The target was a PPOX class F420-dependent oxidoreductase from Halobacteria.

Target sequence: MASIPVEFQDLFERGAPVQLATVLPDGMPHVTPVFAEYDGEHVLFNTMRGRRKERNIRNNPNVGVSVTDPDDPYRYLSISGEVVGVTEDGAVEHVHHIARKFMDVPEYPNLDDEPNPRVVVRIRPVQVRAIDEPERSD

Starting nanobody, numbered sequentially along the chain: QVKLEESGGGLVQAGGSLRLSCAASGSVSSIRTLGWFRQAPGKEREFVADIEWISGNTYYADSVKGRFTIYRDNYKNTVYLQMNSLKPEDTAVYYCNAELRMPLLDYWGQGTQVTVSS

Structure prediction before any mutation:
């Protein structure tokens, strides 16, 4: 199990979305922004069952995550990961937590209108590349 | 916020056709993807088709490929689902869904019933 270096874990606390790559049924990558967190073991995000990224990970649990410093485009994480959990338990509390953190609202506003359950997706990092500004020779 | 209004559902014989419409209003500039899901009694709501708002790229569930076509009106904030060669298995409530540019948020219509009789 790979871990994210401590000096790059701040990148999950910057309030910006990360880029999530999932695999379409034909093998093509599909890349979309998500609000993600790192709990010291897994990268976590919240989605609704039936959304494209959730359908993709059901077929193929291999994912990529790119986390770029919003203030420095040369400082980023590149993560190859595997989805190891998709759980409904705690997902409503989790989506409210995500809404508070990333959307600055006290609760996620659309739950009553959503027809399918929320899930927490847990990604185990398999390879972690932590990149900081390339050195310039002058 | 985005409001979605579906129309075009109804009762049709197997082998027939229907066209569904979904009109989007409100903050429509925030829409990234507009499309259709369906839900049969006792089943989870499943993906049918969608179209990316800017690019026009489309994607279909395998069960409807070749029979259903999603397209947008270039003039309006409306998408259509042309459903041909309908089967009894296509009987469901069809829901319009808007996925927004902001992660996490989407909006849903109230649904329109499609019933395909043998």
């Amino acid at each position: 199990m790979a871990s994210i270096p401590v000096e790059f874990q701040d990148l999950f606390e910057r309030g910006a979305p990360v880029q999530l790559a999932t695999v379409l049924p034909d093998g093509m990558p599909h890349v979309t922004p998500v609000f993600a967190e790192y709990d010291g073991e897994h990268v976590l995000f919240n989605t609704m069952r039936g959304r494209r990224k959730e359908r993709n990970i059901r077929n193929n649990p291999n994912v990529g995550v790119s986390v770029t410093d919003p203030d420095d485009p040369y400082r980023y994480l590149s993560i190859s990961g595997e989805v190891v959990g998709v759980t409904e338990d705690g997902a409503v509390e989790h989506v409210h937590h995500i809404a508070r953190k990333f959307m600055d609202v006290p609760e996620y506003p659309n739950l009553d209108d959503e027809p399918n359950p929320r899930v927490v997706v847990r990604i185990r990092p398999v390879q972690v590349r932590a990149i900081d500004e390339p050195e310039r020779s002058d | 916020q985005v409001k979605l209004e579906e129309s075009g559902g109804g009762l049709v014989q197997a082998g027939g056709s229907l066209r569904l419409s979904c009109a989007a209003s409100g903050s429509v500039s925030s829409i990234r993807t507009l499309g259709w899901f369906r839900q049969a009694p006792g089943k989870e709501r499943e993906f049918v088709a969608d179209i990316e708002w800017i690019s026009g790229n489309t994607y279909y569930a395998d069960s409807v490929k070749g029979r259903f076509t999603i397209y947008r009106d270039n003039y309006k904030n409306t998408v259509y689902l042309q459903m041909n060669s309908l089967k009894p298995e296509d009987t469901a409530v069809y829901y319009c869904n808007a996925e927004l540019r902001m992660p996490l948020l989407d909006y849903w219509g109230q649904g329109t019933q499609v019933t395909v009789s043998s």

All structures and effects on binding described here were computed predictions, not measurements.

The first mutant, Y59R+L104Q, was predicted to bind far worse than the starting nanobody and could not be placed reliably on the target. Y59 in CDR2 had rested against target R52, while L104 in CDR3 had nestled among target N46, V95, I98 and Y108. Charge repulsion at the first site or a polar amide in the largely hydrophobic second site could have been responsible.

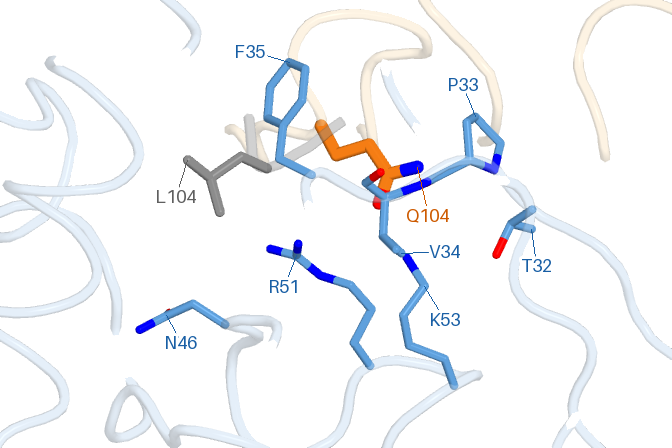
L104Q laid onto the earlier design's pose, with the old side chain gray, the new one orange and target residues, including F35, N46 and R51, blue. Only one of the repeated predictions is pictured each time, with dashes for its possible hydrogen bonds; the description keeps to bonds found in a majority of the models.

Y59D alone left predicted affinity about the same and was not kept. The aspartate replaced the tyrosine's packing with salt bridges to target R52 and R55, but binder D50 lost its own bridge to R52, so the gains and losses may have cancelled.

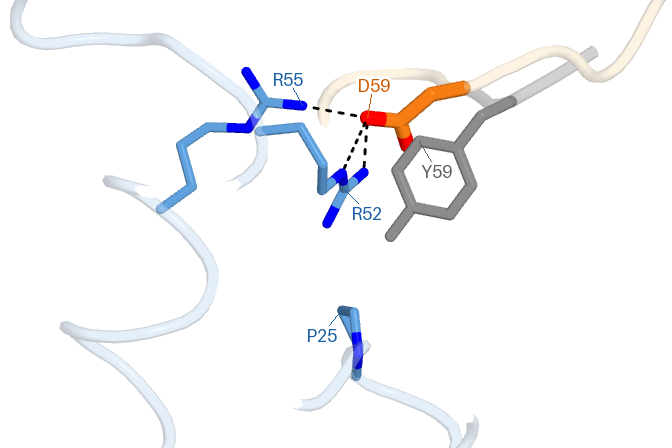
Y59D with target P25, R52 and R55.

D50L+E52Q, both in CDR2, was expected to hurt binding badly and gave no dependable complex. D50 had formed a salt bridge with target R52, whereas binder E52 had no consistent partner. Removing two negative charges near an arginine-rich surface was a plausible cause.

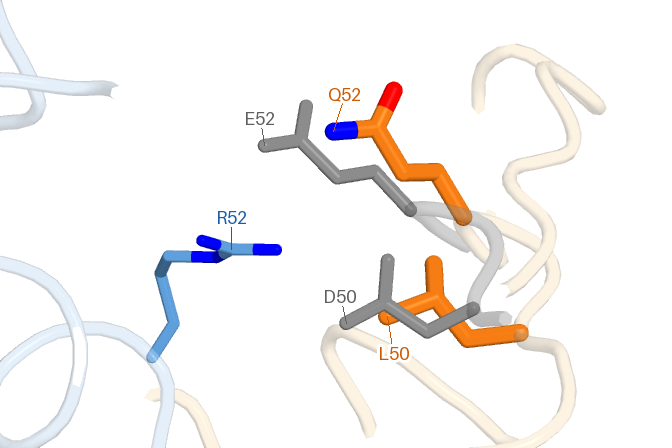
D50L+E52Q with target R52.

Predicted affinity also decreased sharply with L104Y+D106N in CDR3, which left the binding mode uncertain. Tyrosine brought a larger ring to the leucine's pocket, and asparagine removed the charge that D106 had paired with target R51. This mutant could not separate the two effects.

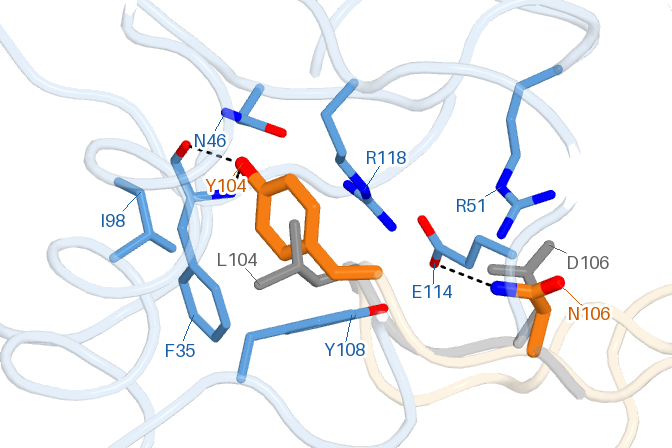
L104Y+D106N with target residues including F35, R51, Y108 and R118.

E99R+L104Y was predicted to bind much worse, again without a reliable placement. E99 in CDR3 had only grazed target K53, but reversing its charge beside that lysine may have added repulsion to any crowding at position 104.

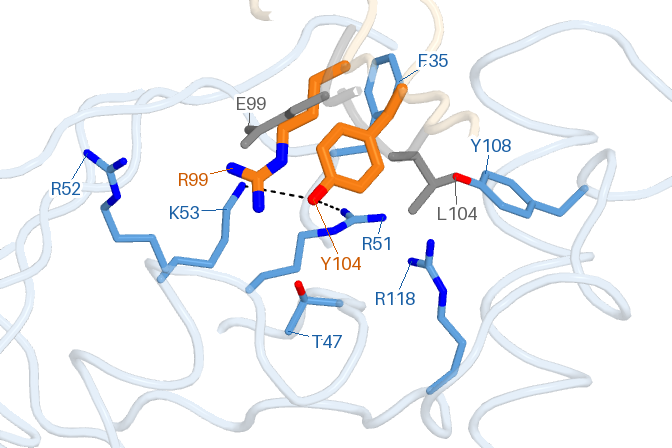
E99R+L104Y with target residues including R51, R52, K53 and Y108.

The single substitution P103F caused a large decrease in predicted affinity, and no convincing complex emerged. The CDR3 proline had fitted against target P17, P33, V34 and F35. Phenylalanine is also hydrophobic, so the loss probably reflected its bulk or the removal of proline's restraint on the loop.

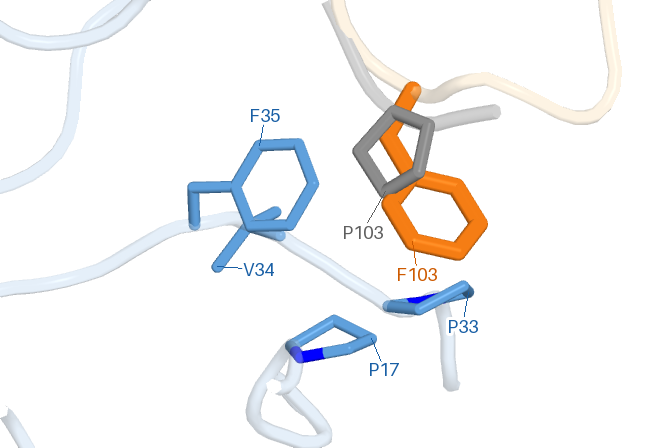
P103F with target P17, P33, V34 and F35.

R101W+M102H in CDR3 increased predicted affinity and became the best design so far. R101 had lacked a steady contact, and the tryptophan only brushed target P33, while H102 lay against target F35 and M103 as the methionine had. Elsewhere, binder Y59 gained packing on target L24, L105 on target N110, and the P103 backbone a hydrogen bond to target R51. Binder L104 lost its contact with target N46, and D106 its backbone bond to N110. A reseated loop or one less positive charge might explain the gain, but neither substitution was tested alone.

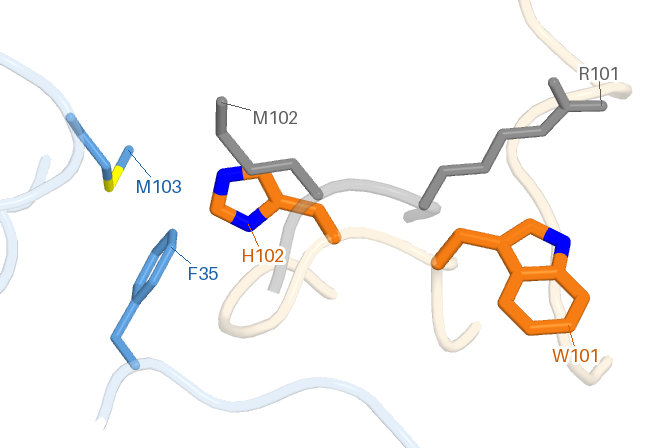
R101W+M102H with target F35 and M103.

On that new background, L100M+H102T was expected to hurt considerably. L100 had lightly touched target R51 and H102 had covered target F35 and M103, but neither replacement held a steady contact. Binder E99 and P103 also lost their bonds to R51, and L105 came away from target Y108. Threonine may have been too short for a patch that both methionine and histidine reached, although L100M could have contributed.

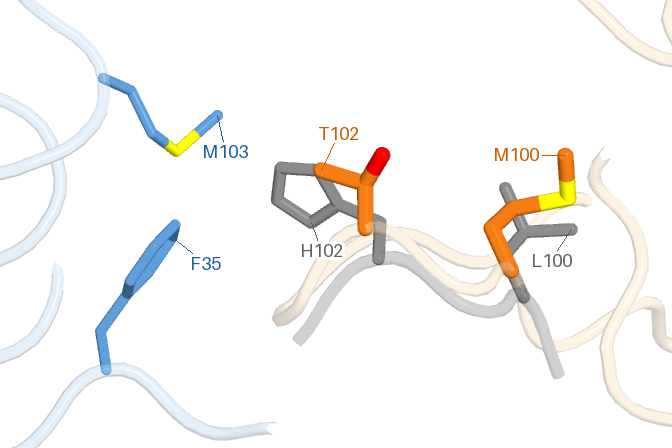
L100M+H102T with target F35 and M103.

Y59N+L104F was predicted to bind far worse and could not be positioned with any certainty. Asparagine removed the ring that had lain on target L24 and R52. Phenylalanine kept position 104 hydrophobic but may have fitted poorly between target F35, V95 and Y108.

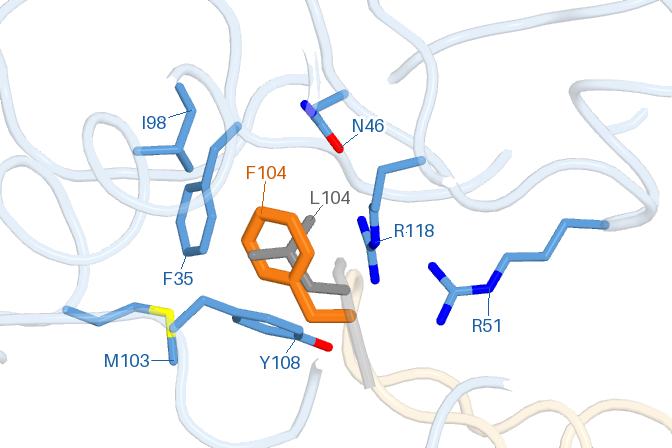
L104F with target residues including F35, I98, M103 and Y108.

Predicted affinity increased with D106S, which was carried forward. The aspartate had packed against target R51 and formed a salt bridge with it, whereas serine only skimmed target M48, R51 and N110. Meanwhile, a backbone hydrogen bond to R51 shifted from binder P103 to L104. The salt bridge was evidently dispensable in the model, and a smaller side chain may have let the loop settle more comfortably.

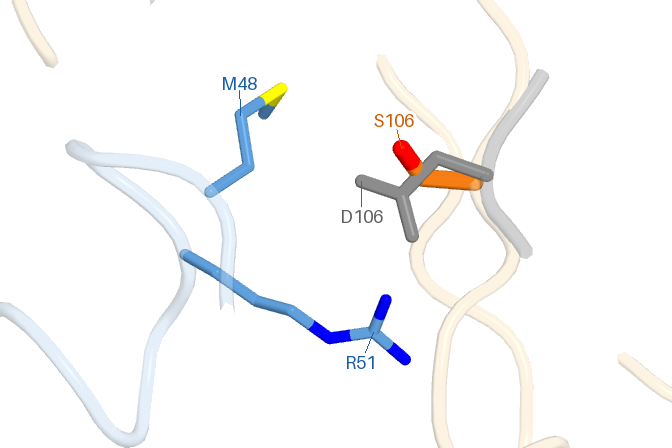
D106S with target M48 and R51.

L100F+L104V was expected to hurt severely and produced no trustworthy complex. The L100 backbone had hydrogen-bonded to target R51, and the L104 backbone to target R51, Y108 and R118. Valine may have underfilled the pocket, or either substitution may have distorted the loop that presented these bonds.

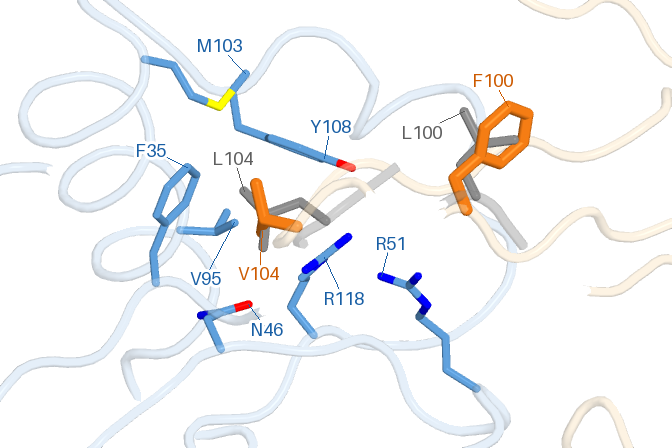
L100F+L104V with target residues including F35, R51, V95 and Y108.

L104Y on its own was predicted to bind far worse than the best design so far. The tyrosine hydrogen-bonded to the backbone of target F35 and added packing on target N46, I98 and M103. However, it lost the leucine's contact with target V95 and its backbone bonds to R51 and R118, and binder R32 in CDR1 let go of target H30 and T32. The larger ring seemed to displace the backbone, at a cost its new contacts did not repay. This substitution could therefore have accounted for the earlier losses in mutants that contained it.

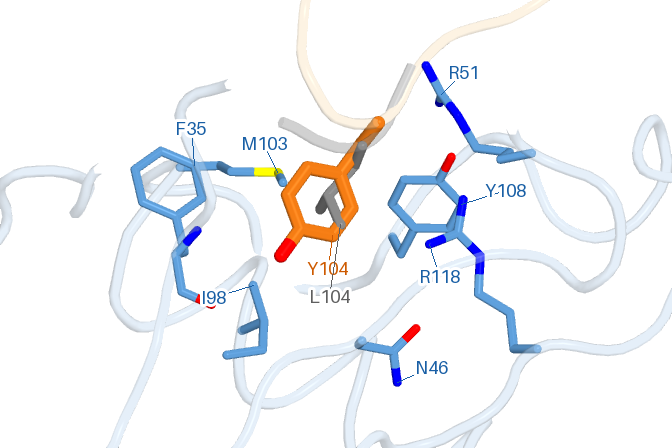
L104Y with target residues including F35, N46, I98, M103 and R118.

With D50Q+Y59Q, predicted affinity decreased steeply. D50's salt bridges to target R52 and R55 gave way to a neutral hydrogen bond with R55. Q59 hydrogen-bonded to both arginines but no longer reached target L24. Binder P103 regained contacts with target P17 and R51, while framework R45 lost its backbone bond to target N116. Together with Y59D and D50L+E52Q, this suggested that the arginine pair favored a charged partner over amides.

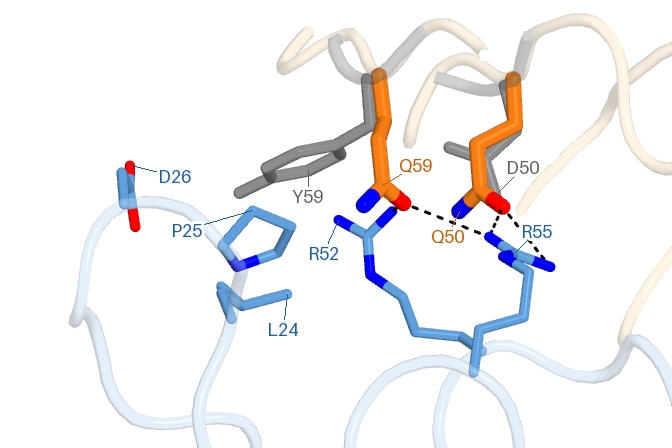
D50Q+Y59Q with target L24, P25, D26, R52 and R55.

T33S+L105Y was expected to help and became the best design so far. Position 33 in CDR1 had no stable target contact before or after, though neighboring R32 lost its packing on target T32. Y105 kept the leucine's backbone bond to target R51 and its packing on target Y108 and N110, and extended to target M103 and P109. That broader coverage was a possible reason for the gain, but the pair did not isolate it.

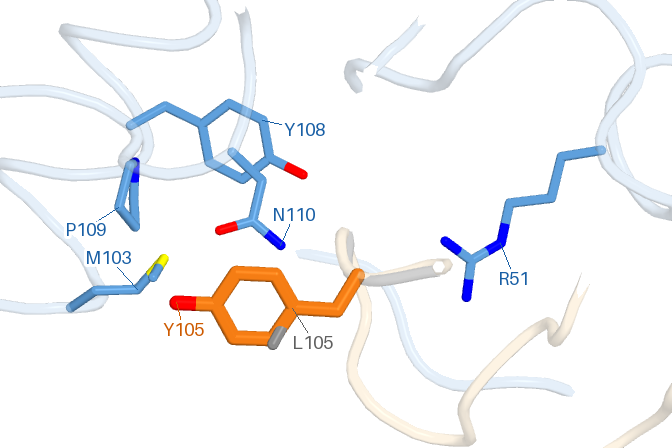
L105Y with target R51, M103, Y108, P109 and N110.

E99Q+L104Y was predicted to bind much worse, with no well-defined complex. E99 had lain against target R51 and R52 and hydrogen-bonded to the R52 backbone. Neutralizing it may have hurt, but the tyrosine had already caused a large predicted loss alone, so little could be concluded about position 99.

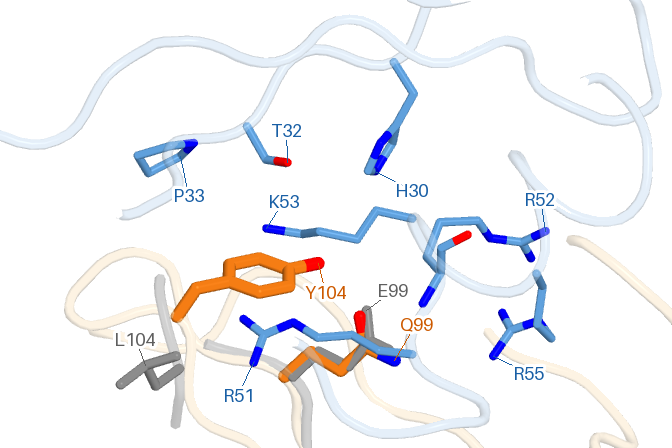
E99Q+L104Y laid onto the earlier design's pose, with target residues including R51, R52, K53 and R55.

R32D+S106G made little difference to predicted affinity and was set aside. D32 kept a hydrogen bond to target H30, gave up packing on it and removed a positive charge near target R52. Binder E52 gained a salt bridge to that arginine, and Y59 reached target D26. Glycine lost the serine's faint contacts, binder H102 left target M103, and Y105 lost its backbone bond to target R51. Better charge matching may have been offset by a looser CDR3.

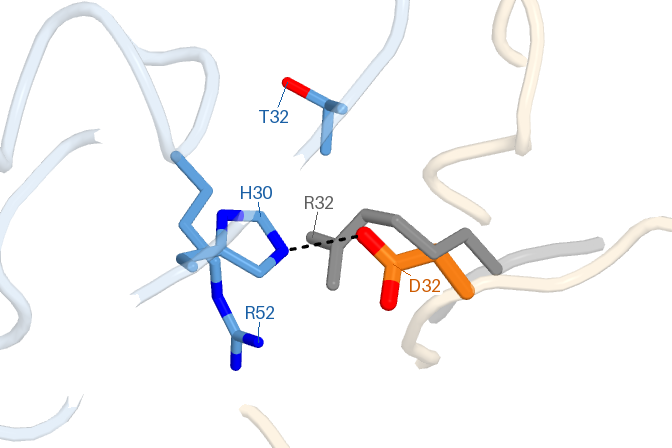
R32D with target H30, T32 and R52.

The reversion Y105L left predicted binding essentially unchanged, so the tyrosine stayed. Leucine retained the backbone bond to target R51 and the packing on target Y108 and N110, while giving up target M103 and P109. The tyrosine's extra reach thus appeared to matter little. T33S may have contributed to the earlier gain, although its contacts offered no explanation.

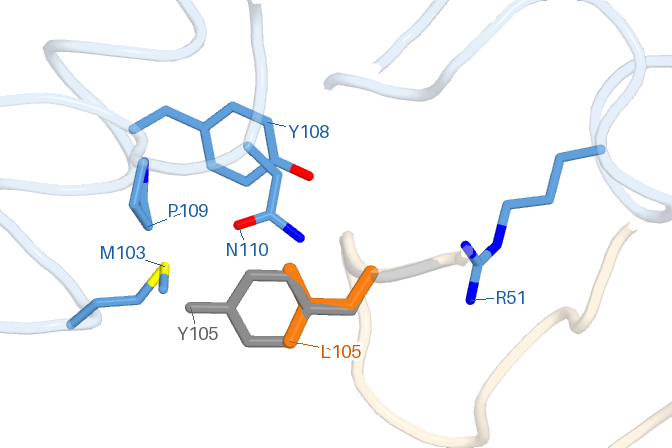
Y105L with target R51, M103, Y108, P109 and N110.

The best design overall carried T33S+R101W+M102H+L105Y+D106S. It was predicted to bind far better than the starting nanobody, with a confidently modelled interface.

Final sequence: QVKLEESGGGLVQAGGSLRLSCAASGSVSSIRSLGWFRQAPGKEREFVADIEWISGNTYYADSVKGRFTIYRDNYKNTVYLQMNSLKPEDTAVYYCNAELWHPLYSYWGQGTQVTVSS

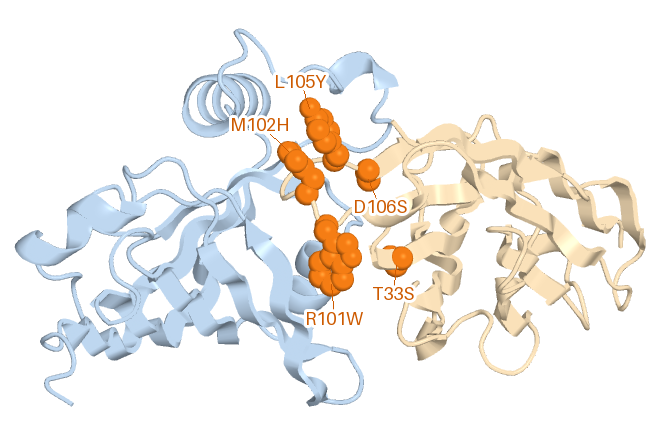
The final complex, with the target pale blue, the binder pale orange and side chains that differ from the start shown as orange spheres.

The predictions favored a closely fitted CDR3, with proline at 103 against target P33, V34 and F35, and leucine at 104 among target F35, V95 and Y108. Backbone hydrogen bonds from this loop to target R51, Y108 and R118 appeared to anchor it. Histidine or methionine at 102 covered target F35 and M103, leucine and tyrosine served about equally at 105, and serine was preferred to aspartate at 106.

Outside CDR3, the predictions favored an acidic side chain facing target R52 and R55, supplied by D50, with tyrosine or aspartate at 59. Framework F37, R45, F47 and W108 packed on target G50, P115, R55 and M48 respectively, but were never varied.

The clearest substitutions to avoid were P103F and L104Y, each predicted to be very damaging alone. Every mutant that replaced L104, neutralized D50, altered E99 or L100, or shortened residue 102 to threonine also had much lower predicted affinity, though most of that evidence came from paired substitutions.